# Reshaping a nanobody against a DUF493 protein

The target is a DUF493 domain-containing protein from Cytophagales: MSTDHEEQIARFKEKLEAQHKFPGPYLFKFIVPSAKIAELKGKVLKGVSWIEKPSRNGRFVSLTAKVRVKSSDEVIQVYQKAKEVEGLMSL

The binder starts as this 118-residue nanobody: QVKLEESGGGLVQAGGSLRLSCAASGSTSSILDIGWFRQAPGKEREFVADIVITFGSTYYADSVKGRFTIYRDNYKNTVYLQMNSLKPEDTAVYYCNAEIMYGFRQYWGQGTQVTVSS

Folding the sequences together gives this model.
């Protein structure tokens, strides 16, 4: 991992803590290729209710879940696991 | 908050080529894909091609595969549609479309006329 990656995580954490109170509700939004929906759901936030919305051509799907999280670190951990899914974009 | 400006349309003989440009401005970092649609007189607007901005992945309507190429510039602010081997049935107003990641909202340009004479 590069030093830039660690700095990017630190800056993201600062934004999360400035914009959200922890513990509290957090709205996770992911965009994945349609073929990767099951992979994403298997990696993160198991057992949650997902709202799914397809893109214009159906090649991507927006996955949204509202989840109570304890800390900004918990949010970061979810995003780090989600990034393992090829083609994932996060909002 | 995304504005699209098309250019490059015109009159060309069958078999000729044109390159359309779609310049995006505003909140361009939120764009998922940019693509082209076309509408001939008396017909519904139809999909032509699009490109996923982050990954460069492309998709084409069957009627244009092998003849049209969509690509983006290095700065990802402008998308081009290279149209080769043009046919009279390609005559239409071509519209640029940007789909943003937030809610998959779409933005449209005003259109540029392409006329292919036989």
């Amino acid at each position: 991992m590069s030093t830039d990656h660690e700095e990017q995580i630190a800056r993201f954490k600062e934004k999360l803590e400035a914009q959200h109170k922890f513990p509290g509700p957090y709205l996770f939004k992911f965009i994945v290729p349609s073929a990767k929906i099951a992979e994403l759901k298997g990696k993160v936030l198991k057992g949650v209710s997902w709202i799914e919305k397809p893109s214009r051509n159906g090649r991507f799907v927006s996955l949204t879940a509202k989840v109570r999280v304890k800390s900004s670190d918990e949010v970061i951990q979810v995003y780090q696991k989600a990034k393992e899914v090829e083609g994932l974009m996060s909002l | 908050q995304v504005k699209l400006e098309e250019s490059g349309g015109g009159l060309v003989q069958a078999g000729g080529s044109l390159r359309l440009s779609c310049a995006a401005s505003g909140s361009t970092s939120s764009i998922l894909d940019i693509g082209w649609f076309r509408q001939a007189p008396g017909k519904e607007r139809e999909f032509v091609a699009d490109i996923v901005i982050t990954f460069g992945s492309t998709y084409y309507a069957d009627s244009v595969k092998g003849r049209f190429t969509i690509y983006r510039d290095n700065y990802k602010n402008t998308v081009y549609l290279q149209m080769n081997s043009l046919k009279p049935e390609d005559t239409a107003v071509y519209y640029c479309n940007a789909e943003i990641m937030y809610g998959f909202r779409q933005y449209w340009g005003q259109g540029t006329q392409v006329t292919v004479s036989s």

The target site combines strand residues Ile31, Lys53, Pro54 and Phe60 to Ser62 with loop residues Ser55 to Asn57, Arg59, Gly87 to Met89 and Leu91. Numbering is sequential along each chain, with no antibody scheme.

All structures and binding outcomes here are computed, not measured. Each step changes the template, meaning the best design so far.

## Asp50→Ser and Tyr102→Leu

Problem: If we make Asp50→Ser and Tyr102→Leu, does the binder hold on any differently?

Solution: Yes, its predicted hold falls sharply, and no reliable pose emerges. In the template, CDR2's Asp50 forms a salt bridge with target Arg56 and a hydrogen bond with target Asn57, while CDR3's Tyr102 only grazes target Leu91. The lost charge is the likelier culprit, though the swaps come together.

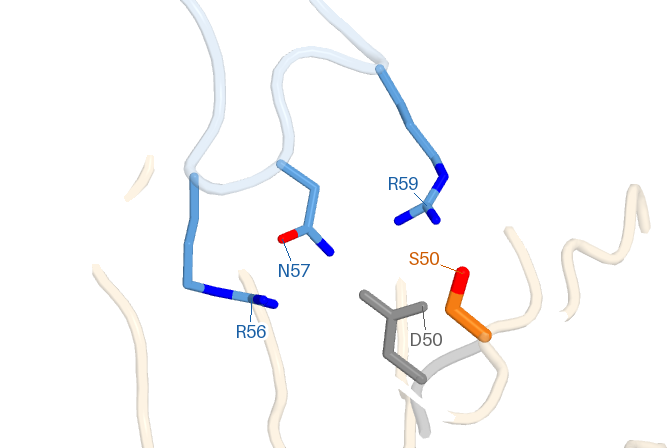
Asp50→Ser, with the old side chain gray, the new one orange, and target Arg56, Asn57 and Arg59 blue. Each close-up shows one of several predicted models, with close polar atoms joined by dashes; the description keeps to bonds found in a majority of the models.

## Phe55→Tyr and Gly103→Arg

Problem: Would Phe55→Tyr with Gly103→Arg compromise the hold?

Solution: Unlikely; predicted binding is about the same, and the template stays. In CDR2, Tyr55 gives up target Phe60 but hydrogen-bonds to the backbone of target Gly87. In CDR3, Arg103 keeps glycine's backbone hydrogen bond to target Lys53, and Tyr102 now meets target Lys29. Gains and losses may cancel.

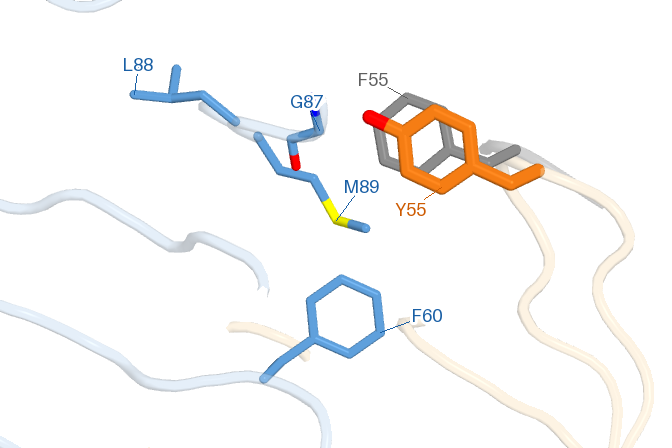
Phe55→Tyr beside target Phe60, Gly87, Leu88 and Met89.

## Tyr102→Ile

Problem: Is Tyr102→Ile better, worse or a tie?

Solution: Better, by prediction, and it becomes the template. Where tyrosine merely brushes target Leu91, isoleucine rests against it. A compact, branched hydrocarbon plausibly fits that leucine more snugly.

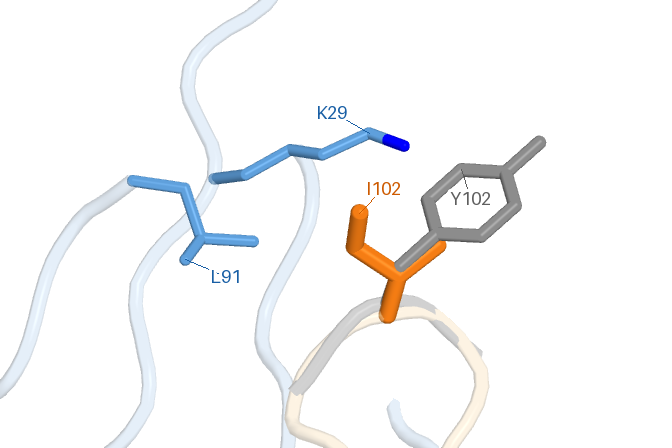
Tyr102→Ile beside target Lys29 and Leu91.

## Phe104→Asn

Problem: Does Phe104→Asn change the binder's grip?

Solution: Yes, the modelled grip is far weaker. CDR3's Phe104 lies against target Ile31, Lys53, Pro54, Ser55, Val61 and Ser62. With asparagine, the binder cannot be placed confidently, probably because a small amide cannot cover that broad surface.

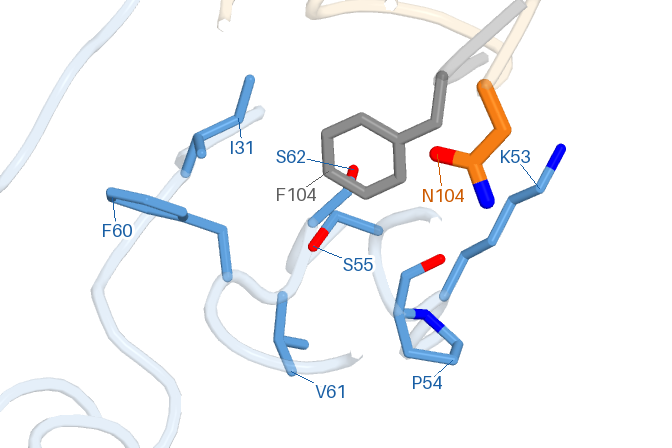
Phe104→Asn overlaid on the template's pose, near target Ile31, Lys53, Pro54 and Ser62.

## Asp50→Leu

Problem: Is Asp50→Leu likely to undermine binding?

Solution: Yes, severely, in the prediction. This template's Asp50 pairs with both target Arg56 and Arg59 and hydrogen-bonds to target Asn57. Leucine, similarly shaped but nonpolar, yields no dependable pose, suggesting that the carboxylate matters.

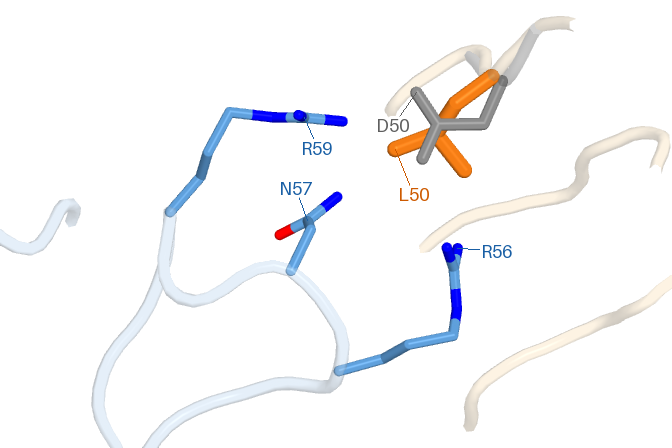
Asp50→Leu overlaid on the template's pose, near target Arg56, Asn57 and Arg59.

## Asp50→Glu and Gly103→Asp

Problem: Better, worse or tie for Asp50→Glu with Gly103→Asp?

Solution: Worse, as computed. Both positions keep their polar bonds. Elsewhere, binder Met101 loses target Ile31, while binder Thr54, Ile102 and Phe104 gain contacts. The contacts do not explain the decline, and neither swap can be blamed alone.

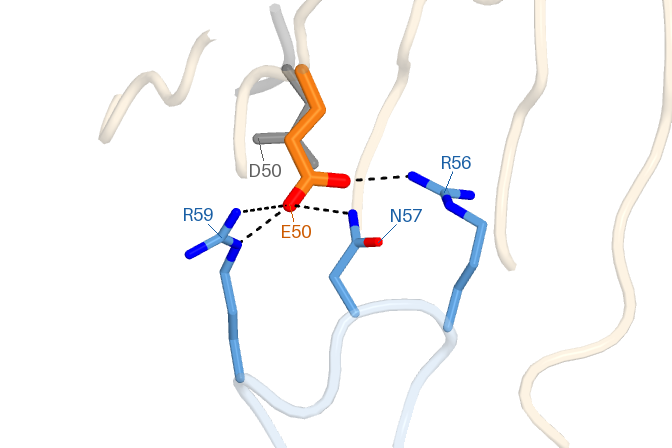
Asp50→Glu beside target Arg56, Asn57 and Arg59.

## Val52→Tyr and Met101→Ile

Problem: With Val52→Tyr and Met101→Ile, does the hold shift?

Solution: Yes, it is predicted to loosen. CDR2's Tyr52 keeps valine's contact with target Phe60 and reaches target Arg59, which loses its salt bridge to binder Asp50. CDR3's Ile101 retains target Ile31 and Met89 but drops Leu91. Either a crowding ring or isoleucine's shorter reach could be responsible.

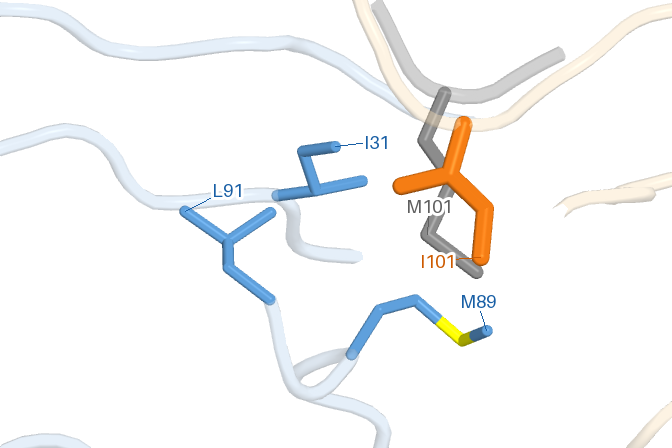
Met101→Ile beside target Ile31, Met89 and Leu91.

## Thr54→Lys and Met101→Lys

Problem: Would Thr54→Lys with Met101→Lys weaken the grip?

Solution: Unlikely; the predicted grip tightens, and both swaps enter the template. CDR2's Lys54 leans on target Met89, which threonine hardly reaches. Lys101 leaves that methionine but keeps target Ile31 and Leu91. Lysine's long hydrocarbon stem can serve as a packing surface, though we cannot tell which swap helps.

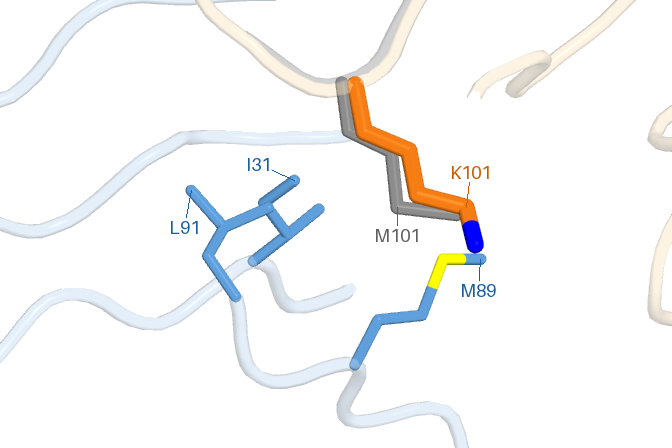
Met101→Lys beside target Ile31, Met89 and Leu91.

## Gly103→Glu and Phe104→Gly

Problem: How should we tag Gly103→Glu with Phe104→Gly: better, worse or tie?

Solution: Far worse, by prediction, with no trustworthy pose. The template's Gly103 bonds to target Lys53, and Phe104 spreads across the target strands. Removing the ring could suffice to explain this, as Phe104→Asn suggests, but glutamate may contribute.

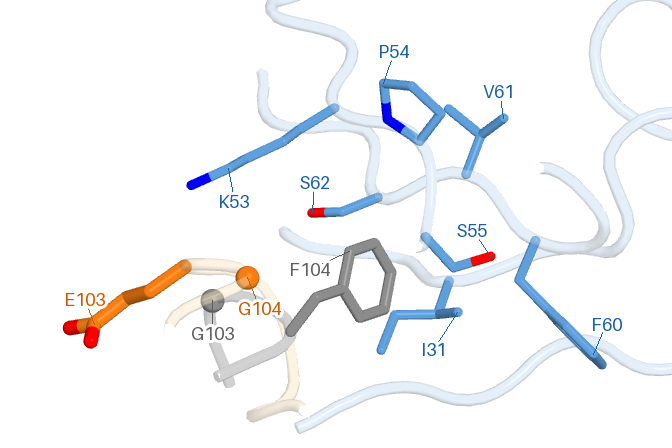
Gly103→Glu and Phe104→Gly near target Ile31, Lys53, Pro54 and Ser62.

## Asp33→Pro and Phe55→Lys

Problem: Do Asp33→Pro and Phe55→Lys alter the hold?

Solution: Yes, the computed hold weakens. In CDR1, proline touches target Arg56 but cannot reproduce aspartate's salt bridge. Lys55 keeps target Met89 while losing Phe60 and Gly87, and binder Asp50 loses its bond to target Asn57. Both swaps plausibly cost something.

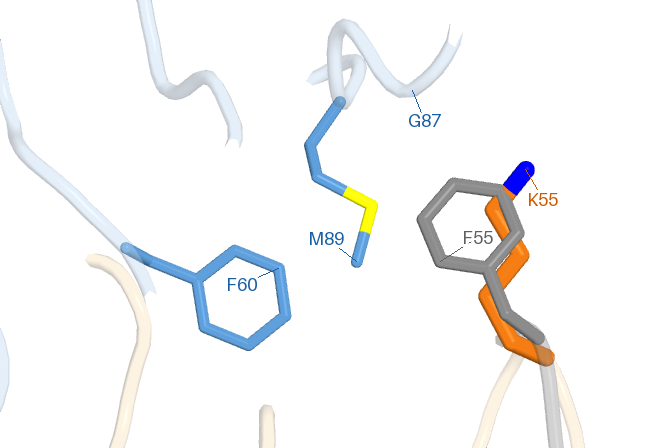
Phe55→Lys beside target Phe60, Gly87 and Met89.

## Leu32→Phe

Problem: Would Leu32→Phe compromise binding?

Solution: Unlikely; predicted binding is much as before, so the template stands. CDR1's Leu32 contacts target Phe60 and Met89. Phenylalanine adds target Ile31, but binder Lys101 loses that same residue, apparently an even trade.

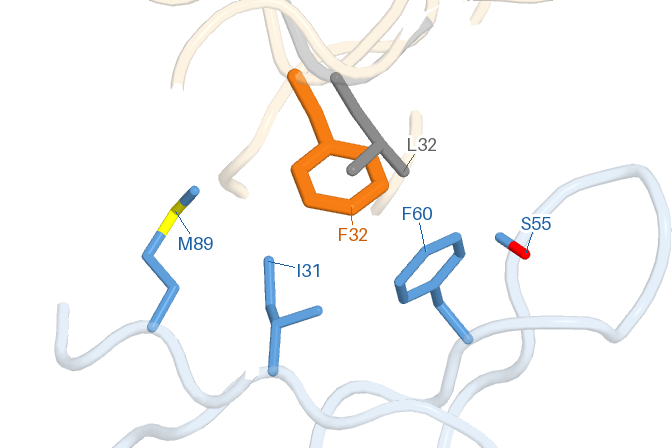
Leu32→Phe beside target Ile31, Ser55, Phe60 and Met89.

## Asp33→Glu

Problem: Does Asp33→Glu come out better, worse or tied?

Solution: Better, in the prediction, and the template takes it. Aspartate pairs with target Arg56, whereas glutamate forms a salt bridge with target Arg59 and a hydrogen bond with target Asn57. The extra methylene may spread the binder's negative charge more usefully along this basic loop.

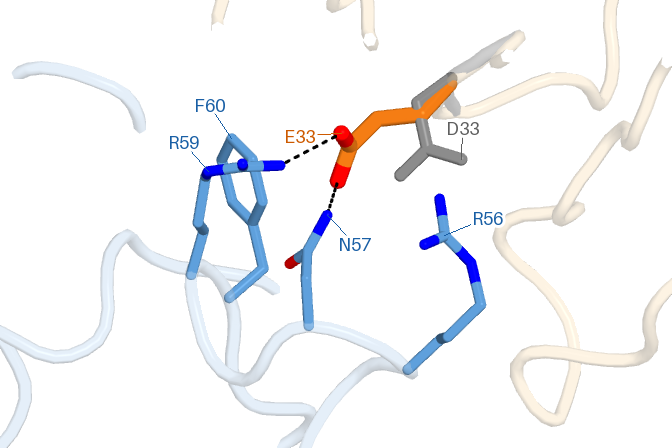
Asp33→Glu beside target Arg56, Asn57, Arg59 and Phe60.

## Phe55→Gly

Problem: If we make Phe55→Gly, does the binder hold on differently?

Solution: Yes, it loses much of its predicted hold. Phe55 sits against target Gly87 and Met89, while glycine makes no lasting contact. That loop seems to need a substantial side chain covering it.

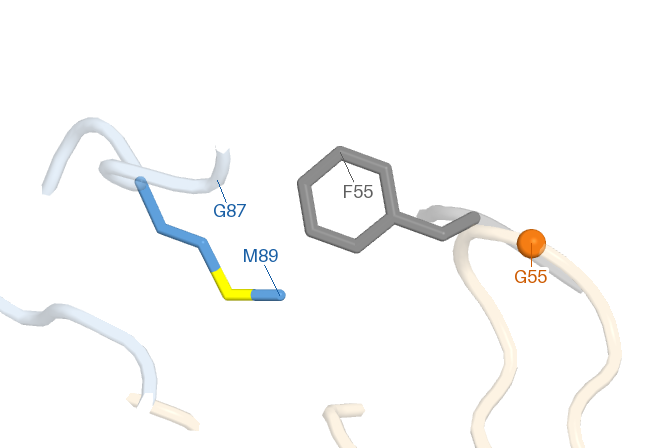
Phe55→Gly beside target Gly87 and Met89.

## Phe104→Tyr

Problem: Is Phe104→Tyr likely to loosen the grip?

Solution: Yes, the modelled loss is large, and the pose becomes uncertain. Phe104 is surrounded by its original target partners, now joined by Phe60. Tyrosine adds only a hydroxyl, so this niche may lack room for it or a partner to bond with.

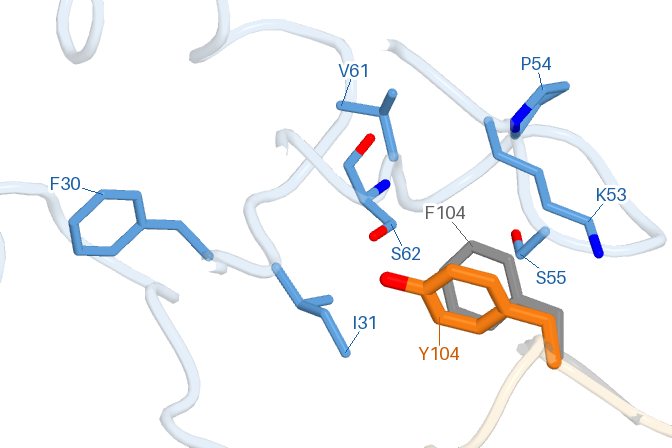
Phe104→Tyr overlaid on the template's pose, near target Phe30, Ile31, Lys53 and Ser62.

## Thr28→Val and Glu33→Met

Problem: Which tag fits Thr28→Val with Glu33→Met: better, worse or tie?

Solution: Worse, as modelled. CDR1's position 28 makes no stable target contact either way. Met33 only skims the target loop, giving up glutamate's bonds to Asn57 and Arg59. That is the likelier cause, even though binder Glu99 gains a salt bridge with target Arg56.

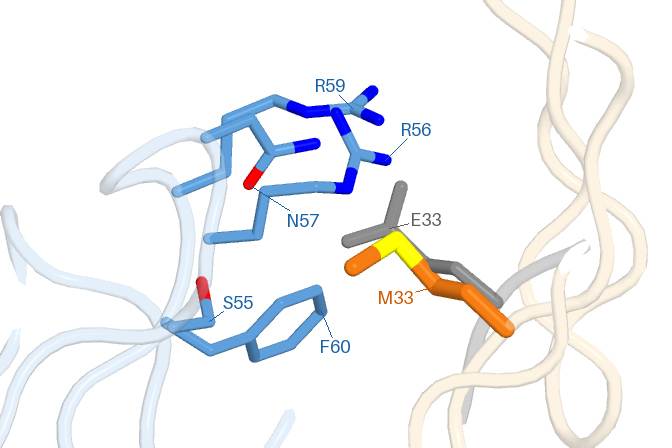
Glu33→Met beside target Ser55, Arg56, Asn57 and Arg59.

## Glu99→Tyr

Problem: Does Glu99→Tyr make a difference to the hold?

Solution: Yes, the predicted hold drops steeply, leaving no convincing pose. CDR3's Glu99 nestles against target Ser55 and Arg56 and hydrogen-bonds to the latter's backbone. A bulky, neutral ring probably disrupts that fit.

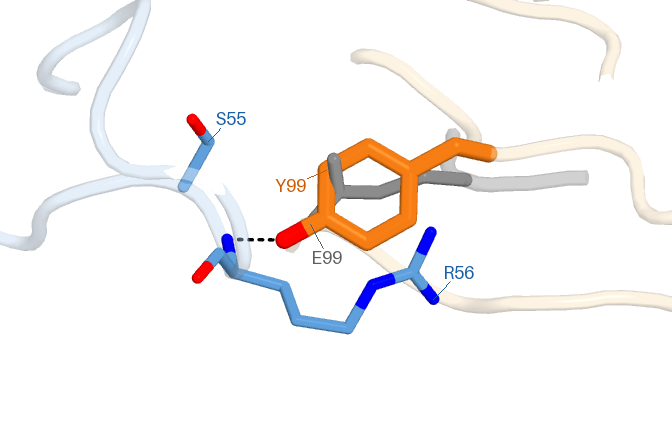
Glu99→Tyr beside target Ser55 and Arg56.

## Ser57→Thr

Problem: Would Ser57→Thr compromise the hold?

Solution: Unlikely; the expected hold stays about the same, and we keep the template. Neither residue steadily touches the target from this CDR2 position, so the added methyl presumably matters little.

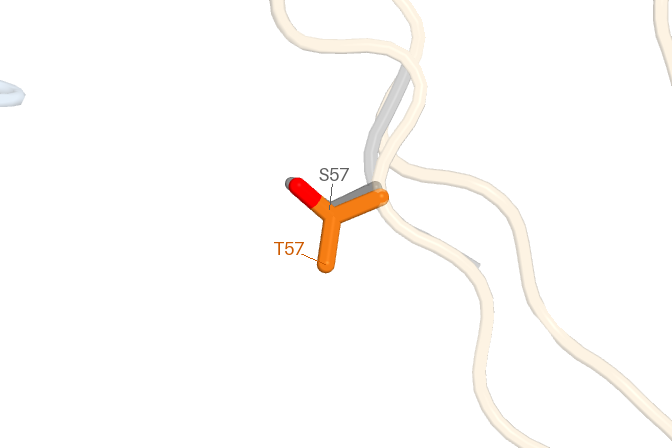
Ser57→Thr, with no target residue near enough to draw.

## Gly103→Trp

Problem: Is Gly103→Trp better, worse or a tie?

Solution: Worse, by prediction. The backbone hydrogen bond to target Lys53 survives, so the contacts offer no explanation. Nor does glycine seem indispensable, since arginine is tolerated here alongside Phe55→Tyr.

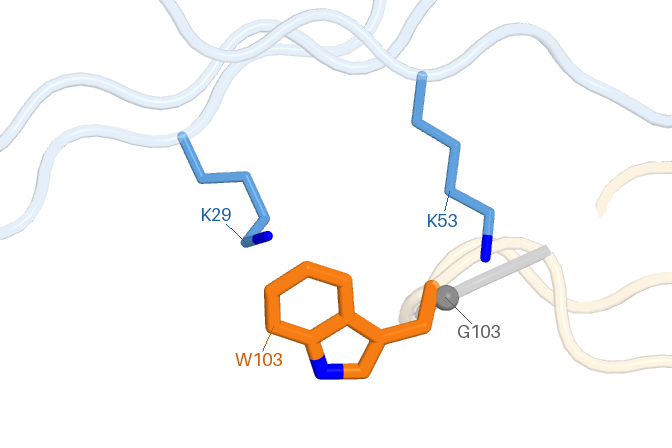
Gly103→Trp beside target Lys29 and Lys53.

## What this target wants

The best design carries Asp33→Glu, Thr54→Lys, Met101→Lys and Tyr102→Ile: QVKLEESGGGLVQAGGSLRLSCAASGSTSSILEIGWFRQAPGKEREFVADIVIKFGSTYYADSVKGRFTIYRDNYKNTVYLQMNSLKPEDTAVYYCNAEIKIGFRQYWGQGTQVTVSS

Its predicted binding is far better than the starting design's, with moderate confidence in the modelled interface.

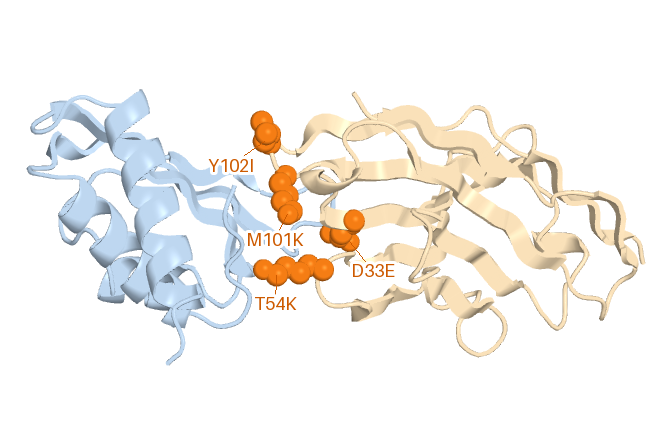
The final complex, with the target pale blue, the binder pale orange and the changed side chains as orange spheres.

The predictions favor acidic side chains facing the target's Arg56, Asn57 and Arg59: aspartate at binder position 50, and glutamate at 33 and 99. Every variant that neutralizes one of these fares worse. Binder Phe37, Tyr59 and Gln106 add packing against the two arginines.

They also favor phenylalanine at binder position 104, over the target strands, and an aromatic ring at 55, against target Gly87 and Met89. Nonpolar binder residues at 32 and 52 cover target Phe60. Ile102 and the pairing of Lys54 with Lys101 improve predicted binding, although among these only Lys101 retains a clear contact in the final model, with target Ile31.

The swaps to avoid, by these predictions, are those that remove the binder's interface acids, strip the side chain from 55, put tryptophan at 103, or replace Phe104, even with tyrosine.